# Substitutions in a minibinder against a BrnT family toxin

The target is a BrnT family toxin from Coriobacteriia.

Target sequence: MRILWDKDKARVNEEKRGVTFEEAAEVLAGSCIAFASNANGEKRFRAVARIRGEYLTVIYADRHGTRRIISARHSSPKERQMYERYNDQRA

Starting binder sequence: SEKERLEKAKEIVIELLKKYNLELVKLEGSDGGIFYFYVKNKKGERFMMILYMDDDEVFIIIFPLDGKSRRDIDLQADIEKDLENFEKGLKKIQ

Here is the predicted structure of the unmutated complex.
Amino acid sequence: MRILWDKDKARVNEEKRGVTFEEAAEVLAGSCIAFASNANGEKRFRAVARIRGEYLTVIYADRHGTRRIISARHSSPKERQMYERYNDQRA
Amino acid sequence: SEKERLEKAKEIVIELLKKYNLELVKLEGSDGGIFYFYVKNKKGERFMMILYMDDDEVFIIIFPLDGKSRRDIDLQADIEKDLENFEKGLKKIQ
């Protein structure tokens, strides 16, 4: 799995939301839950995971086995609940 | 209402699980209008399905529970607007 992103978007995201795309890549490379986020005719996905005590949500596109990070933020309470329920049930 | 829409979607999910011969092992609701379906197929593979409302849309997501890295994010559907996509997901896991 290859993970890519736009440097300008990463800079803006860090300034605006306090989350680096390096952290977002850690979410995508590890154990996470992900679900589609249909937007504007392009398939996008939302991945949620806990990294060093923080719940992060990564918005990305997946094309031909390459994941492009679009944005990253701290997770909502609903997203955190879904992640915890899923994580509790994994074998 | 949102509650009525989510309850109606819950019933649709239950009926579709029967249609595709998927065993509903457990169904839990939580505060905030989320339903968690614990499902098993004939091979014994386990799944969690999450039915919830976000931005005035009713979504269902399917997650495999048996220890593998996830690509199952492609198994999401809007129950009210794109039931066919959910059925495709059920066919993949049955």
């Amino acid at each position: 799995m290859r993970i890519l992103w736009d440097k300008d978007k990463a800079r803006v995201n860090e300034e605006k939301r306090g989350v680096t795309f390096e952290e977002a890549a850690e979410v995508l490379a590890g154990s996470c839950i992900a679900f589609a986020s249909n937007a504007n005719g392009e398939k996008r996905f939302r991945a949620v995971a806990r990294i060093r005590g923080e719940y992060l949500t990564v918005i990305y596109a997946d094309r031909h086995g390459t994941r492009r990070i679009i944005s990253a933020r701290h997770s909502s309470p609903k997203e955190r609940q879904m992640y915890e329920r899923y994580n509790d049930q994994r074998a | 209402s949102e509650k009525e829409r989510l309850e109606k979607a819950k019933e649709i999910v239950i009926e579709l699980l029967k249609k595709y011969n998927l065993e509903l092992v457990k169904l839990e609701g939580s505060d905030g209008g989320i339903f968690y379906f614990y499902v098993k197929n004939k091979k014994g593979e386990r799944f969690m399905m999450i039915l919830y409302m976000d931005d005035d849309e009713v979504f269902i997501i399917i997650f495999p529970l048996d220890g593998k890295s996830r690509r199952d994010i492609d198994l999401q559907a809007d129950i009210e607007k794109d039931l066919e996509n959910f059925e495709k997901g059920l066919k993949k896991i049955q």

Every structure and outcome here is a computed view of the interface, not a laboratory measurement.

## p.Asp54Glu and p.Asp74Pro

Problem: In the starting binder, the first parent, Asp54 on strand 3 forms a salt bridge with target Arg46, while loop residue Asp74 has no stable contact. How are these substitutions expected to affect binding?

Solution: Binding probably improves, and this mutant becomes the parent. Glu54 keeps the bridge and Pro74 rests against target Ala34. Longer reach or a stiffer loop may help; neither is isolated.

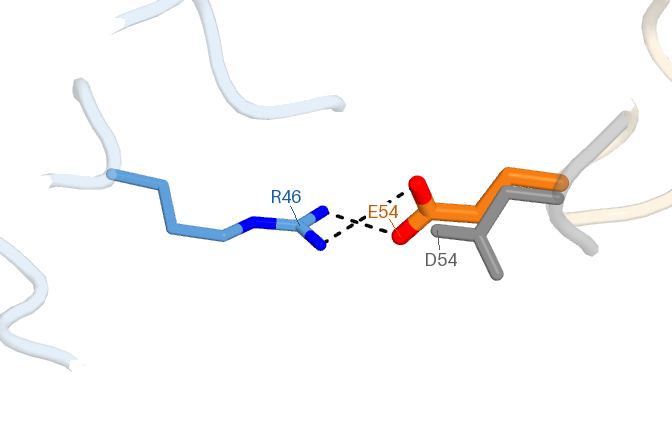
Substitution p.Asp54Glu beside target Arg46, with the old side chain gray, the new one orange and target residues blue. Dashes in these pictures mark polar contacts in a single prediction; only those that persist from model to model count as bonds in the text.

## p.Tyr38Gly and p.Phe59Asn

Problem: Binder Tyr38 (strand 2) lies against target Gln89, and Phe59 (strand 4) grazes target Asn38. Would you expect these substitutions to destabilise the complex?

Solution: No, predicted stability is about the same, and the parent stays. Neither new residue holds a contact, suggesting that the old contacts contribute little.

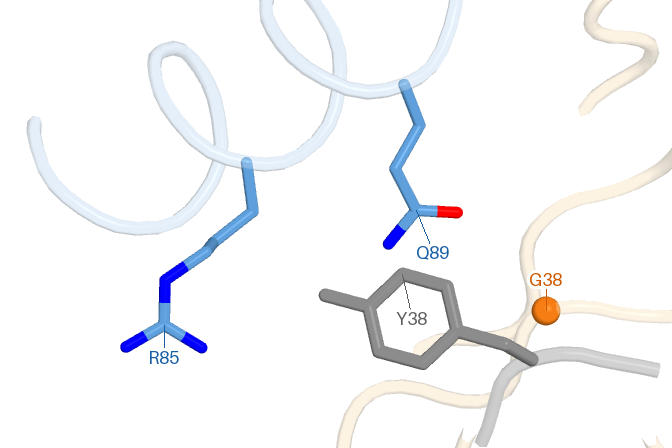
Substitution p.Tyr38Gly with target Arg85 and Gln89.

## p.Tyr36Arg and p.Arg70Ile

Problem: Binder Tyr36 (strand 2) hydrogen-bonds to target Gln81 and touches Met82 and Arg85. The binder's loop residue Arg70 meets the like-charged target Arg90. Claim: this mutant binds better than the parent. Agree or disagree?

Solution: Disagree; it is predicted to bind far worse. It cannot be placed reliably on the target, so its contacts are unknown. Replacing an aromatic ring with a positive charge near Arg85 is a plausible but unisolated cause.

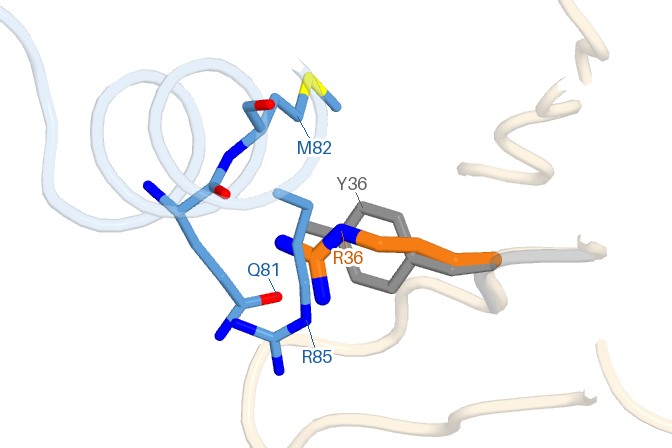
Substitution p.Tyr36Arg, overlaid on the parent's pose, with target Gln81, Met82 and Arg85.

## p.Ile34Val and p.Glu54Lys

Problem: Binder Ile34 (strand 2) touches target Lys78, and Glu54 pairs with target Arg46. Do these substitutions give the target a stronger partner?

Solution: No, a weaker one is predicted. Val34 touches target Lys78 and Met82, while Lys54 brings positive charge against Arg46, the likelier source of trouble.

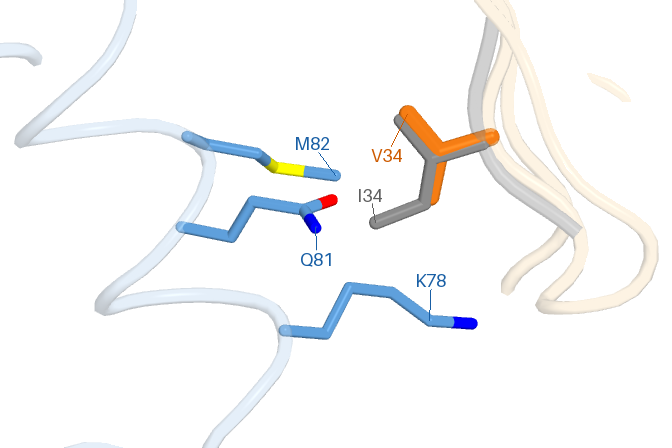
Substitution p.Ile34Val with target Lys78, Gln81 and Met82.

## p.Glu54Lys

Problem: Only binder Glu54, the salt-bridge partner of target Arg46, changes here. What is the expected binding outcome?

Solution: Probably diminished binding. Lys54 again sits near Arg46, so this substitution is enough for a loss, presumably by turning attraction into repulsion.

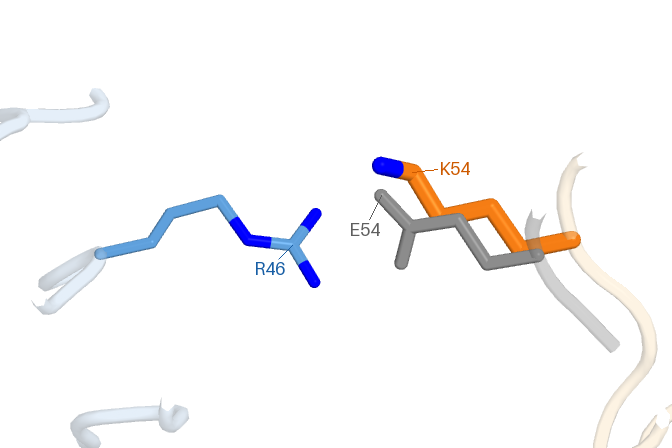
Substitution p.Glu54Lys with target Arg46.

## p.Gly32Leu and p.Met53Gln

Problem: Binder Gly32, in a loop, has no lasting contact, and Met53 (strand 3) hydrogen-bonds through its backbone to target Lys78. Would you expect these substitutions to destabilise the complex?

Solution: No, it is likely stabilised greatly, and this mutant becomes the parent. Leu32 nestles against target Pro77, Lys78 and Gln81, while Gln53 keeps the backbone bond. Leucine covering the nonpolar parts of this helical patch may explain the gain, though Gln53 could contribute.

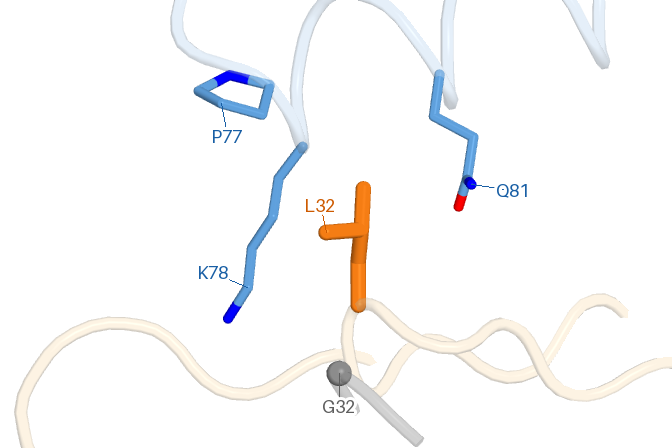
Substitution p.Gly32Leu with target Pro77, Lys78 and Gln81.

## p.Leu32Phe and p.Leu65Phe

Problem: Binder Leu32 covers target Pro77, Lys78 and Gln81. Leu65, in another binder loop, touches target Tyr86 and Gln89 and bonds through its backbone to Arg90. Claim: this mutant is the better binder. Agree or disagree?

Solution: Disagree; predicted binding is worse. Phe32 keeps the same neighbours, but Phe65 retains only Gln89, suggesting that the rigid ring fits poorly there.

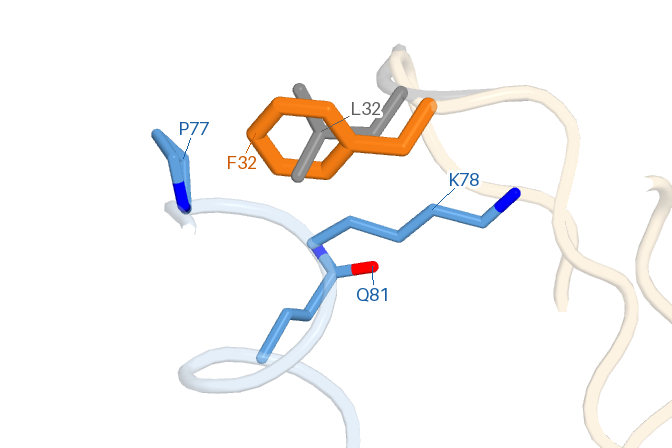
Substitution p.Leu32Phe with target Pro77, Lys78 and Gln81.

## p.Leu32Trp and p.Ile34Tyr

Problem: Binder Leu32 sits on target Pro77, Lys78 and Gln81, and binder Ile34 on Lys78 and Met82. Do these substitutions make a stronger partner?

Solution: No, a far weaker one is predicted. Trp32 misses Gln81, and although Tyr34 hydrogen-bonds to Lys78, binder Gln53 loses its backbone bond to that lysine. Together the large rings may crowd the patch.

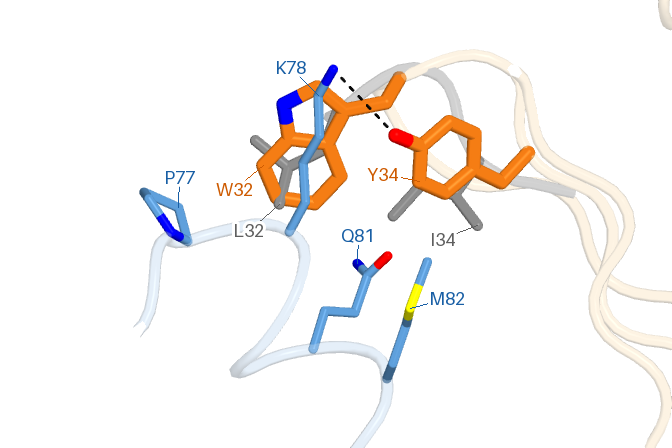
Substitutions p.Leu32Trp and p.Ile34Tyr with target Pro77, Lys78, Gln81 and Met82.

## p.Tyr36Asp

Problem: Binder Tyr36 lies across target Gln81 and Arg85, hydrogen-bonding to the former. What binding outcome is expected with aspartate?

Solution: Probably diminished binding. Asp36 forms a salt bridge with Arg85, but this apparently cannot replace the ring's broad contact and hydrogen bond.

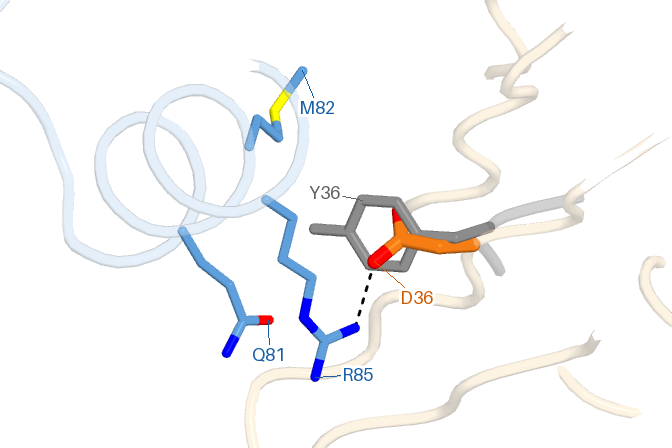
Substitution p.Tyr36Asp with target Gln81, Met82 and Arg85.

## p.Glu54Leu

Problem: Binder Glu54 pairs with target Arg46. Would you expect leucine here to destabilise the complex?

Solution: Yes, destabilisation is predicted. Leu54 only brushes Arg46. Since neutral and positive replacements both lose ground, the negative charge itself seems valuable.

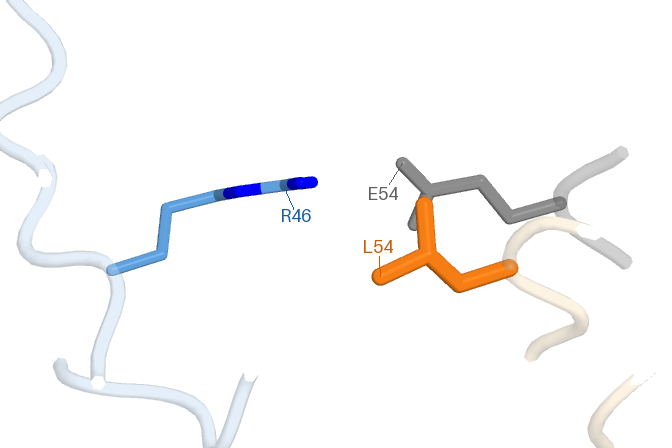
Substitution p.Glu54Leu with target Arg46.

## p.Met48Thr

Problem: Binder Met48 (strand 3) presses against target Arg85 and Tyr86. Claim: threonine makes a better binder. Agree or disagree?

Solution: Disagree; modelled binding is worse. Thr48 merely grazes target Gln89 and is probably too short to fill methionine's place against the helix.

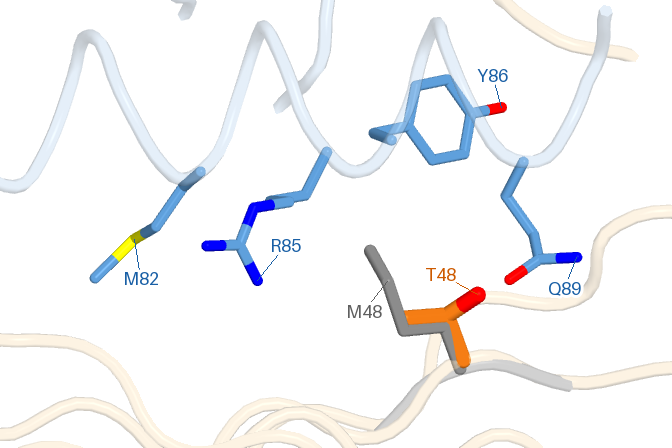
Substitution p.Met48Thr with target Met82, Arg85, Tyr86 and Gln89.

## p.Met48Ser and p.Pro64Met

Problem: Binder Met48 contacts target Arg85 and Tyr86, while binder Pro64 (strand 4) skims Tyr86 and Arg90. Is this mutant a stronger partner than the parent?

Solution: No, it is predicted to be weaker. Ser48 hydrogen-bonds to target Gln89, and Met64 hardly reaches Tyr86. As with threonine, lost packing at position 48 is a likely cause, though Met64 may share the blame.

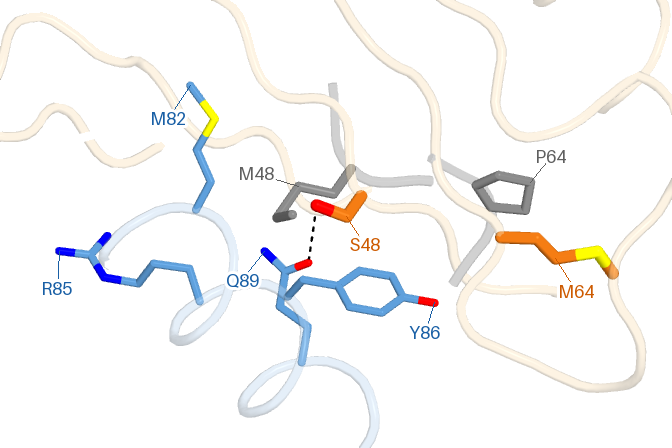
Substitutions p.Met48Ser and p.Pro64Met with target Met82, Arg85, Tyr86 and Gln89.

## p.Arg70Gln

Problem: In the current parent, Arg70 only brushes target Tyr86. What is the expected binding outcome of glutamine here?

Solution: Probably unchanged binding, so the parent stays. Gln70 touches target Cys32 and Ile33 and hydrogen-bonds to Tyr86. The contacts do not explain the lack of gain.

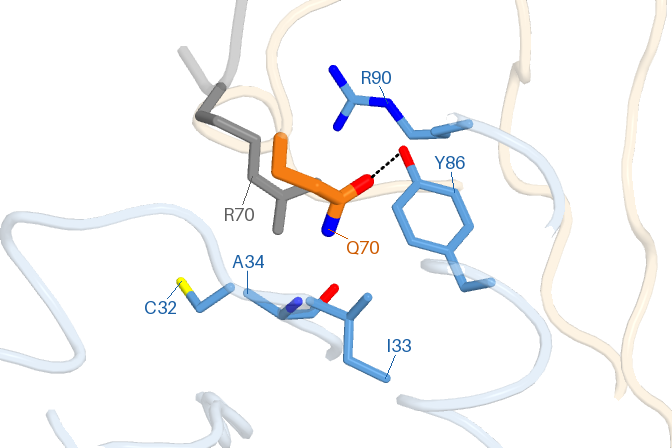
Substitution p.Arg70Gln with target Cys32, Ile33, Ala34, Tyr86 and Arg90.

## p.Leu32Asp and p.Leu65Ser

Problem: Binder Leu32 meets target Pro77, Lys78 and Gln81, and binder Leu65 meets Tyr86, Gln89 and Arg90. Would you expect these substitutions to destabilise the complex?

Solution: Yes, severe destabilisation is predicted. Asp32 scarcely reaches Lys78 and Gln81, Ser65 loses contact, and the binder shifts, parting its Tyr36 from target Gln81. The leucines may anchor opposite ends of the helical stretch in a way small polar residues cannot.

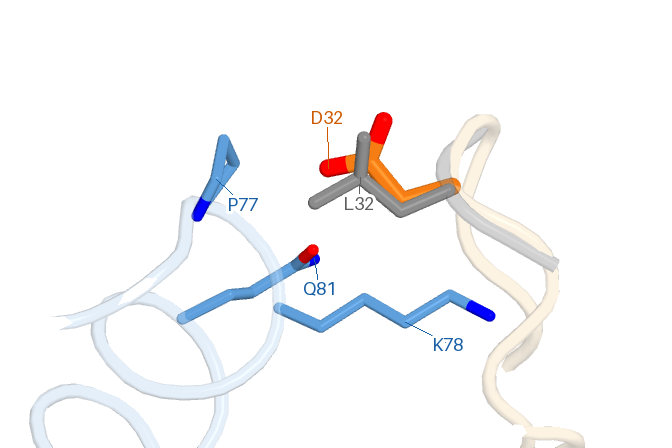
Substitution p.Leu32Asp with target Pro77, Lys78 and Gln81.

## p.Phe59Pro and p.Gln76Lys

Problem: Binder Phe59 now has no persistent contact, while loop residue Gln76 touches target Ala36 and hydrogen-bonds to its backbone. Claim: this mutant binds better. Agree or disagree?

Solution: Disagree; predicted binding is about equal, and the parent stays. Lys76 keeps a bond to Ala36 and touches target Phe35, so one long polar side chain seems to stand in for another here.

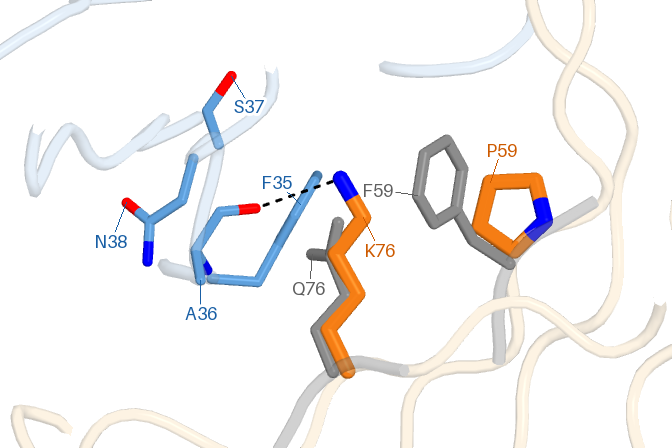
Substitutions p.Gln76Lys and p.Phe59Pro with target Phe35, Ala36, Ser37 and Asn38.

## p.Glu28Ala and p.Leu32Lys

Problem: Binder Glu28 (strand 1) forms a salt bridge with target Arg85, and Leu32 covers target Pro77, Lys78 and Gln81. Does the target gain a stronger partner with these substitutions?

Solution: No, a far weaker one is expected. Ala28 loses the bridge, and Lys32 touches only Pro77 and Lys78. Both changes make the binder more positive opposite a positive surface, so both may contribute.

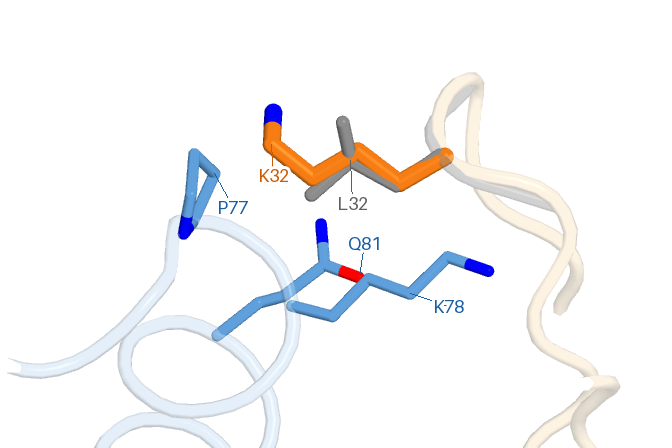
Substitution p.Leu32Lys with target Pro77, Lys78 and Gln81.

## p.Ile50Pro

Problem: Binder Ile50 (strand 3) rests on target Met82. What is the expected binding outcome of proline here?

Solution: Probably much improved binding, and this mutant becomes the parent. Pro50 still touches Met82. Binder Asp31 gains a hydrogen bond to target Gln81, and the backbones of binder Pro74 and Gln76 bond to target Ala36, while Gln76's side-chain bond is lost. Proline usually disrupts strands; here it may subtly reshape the sheet, but its own contact does not explain the gain.

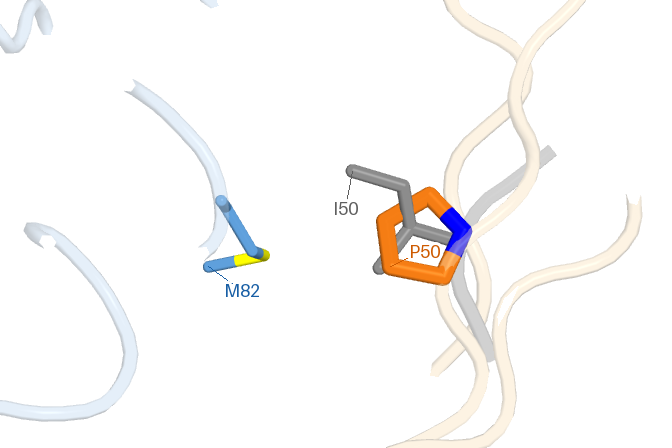
Substitution p.Ile50Pro with target Met82.

## p.Gln76Lys and p.Glu87Met

Problem: Binder Gln76 touches target Phe35 and pairs backbone to backbone with Ala36, whereas binder Glu87 (helix 2) has no regular contact. Would you expect these substitutions to destabilise the complex?

Solution: Yes, destabilisation is predicted, so the parent stays. Neither new residue holds the target. Lys76 is tolerated alongside Pro59 in the previous parent, so the altered loop contacts or Met87 may account for the difference.

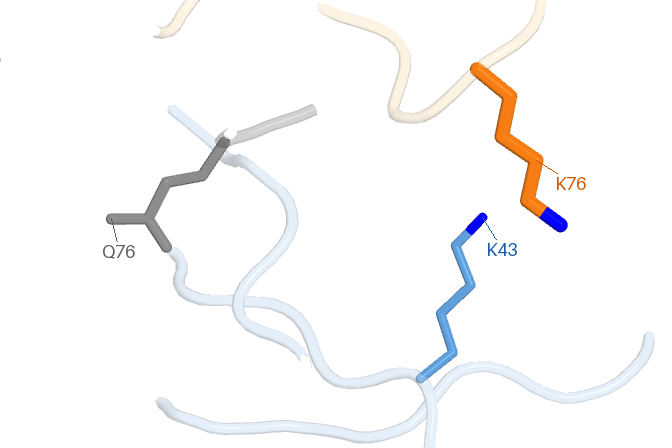
Substitution p.Gln76Lys with target Lys43, the parent overlaid on the mutant's pose.

## What the predictions favor

The best design of the series carries p.Gly32Leu, p.Ile50Pro, p.Met53Gln, p.Asp54Glu and p.Asp74Pro. Its interface is confidently modelled, and its predicted binding is far better than the start's.

Final binder sequence: SEKERLEKAKEIVIELLKKYNLELVKLEGSDLGIFYFYVKNKKGERFMMPLYQEDDEVFIIIFPLDGKSRRDIPLQADIEKDLENFEKGLKKIQ

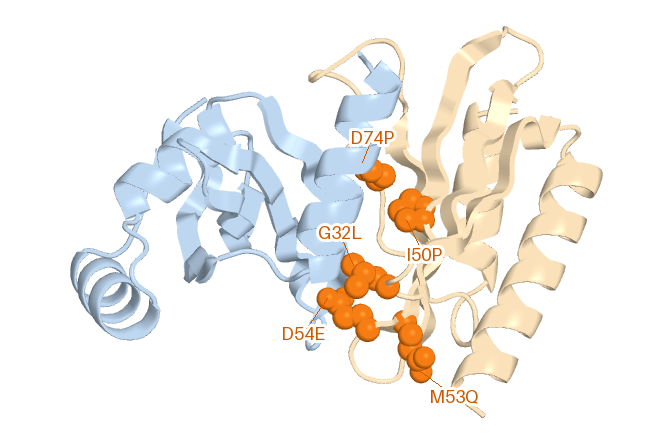
The final complex, with the target pale blue, the binder pale orange and side chains differing from the start as orange spheres.

Along the target's helical face, from Pro77 to Arg90, the predictions favor a binder with medium-sized nonpolar side chains at 32, 34 and 65, tyrosine at 36 and methionine's reach at 48. Proline at 50 is strongly favored, perhaps only in this fold. Acidic residues suit the target's arginines, clearly at binder position 54 opposite Arg46 and probably at 28 opposite Arg85. On the target strand from Ile33 to Ala36, binder Ile61, Phe63 and Ile73 supply nonpolar contacts, untested by substitution, while Pro74 and Gln76 supply backbone hydrogen bonds.

The predictions disfavor losing the acid at binder position 54, charged residues at 36 and short polar ones at 48. Paired substitutions also argue against charge at 32, serine at 65 and large rings at 32, 34 and 65. Positions 38 and 59 appear tolerant, and the extra contacts of glutamine at 70 bring no predicted benefit.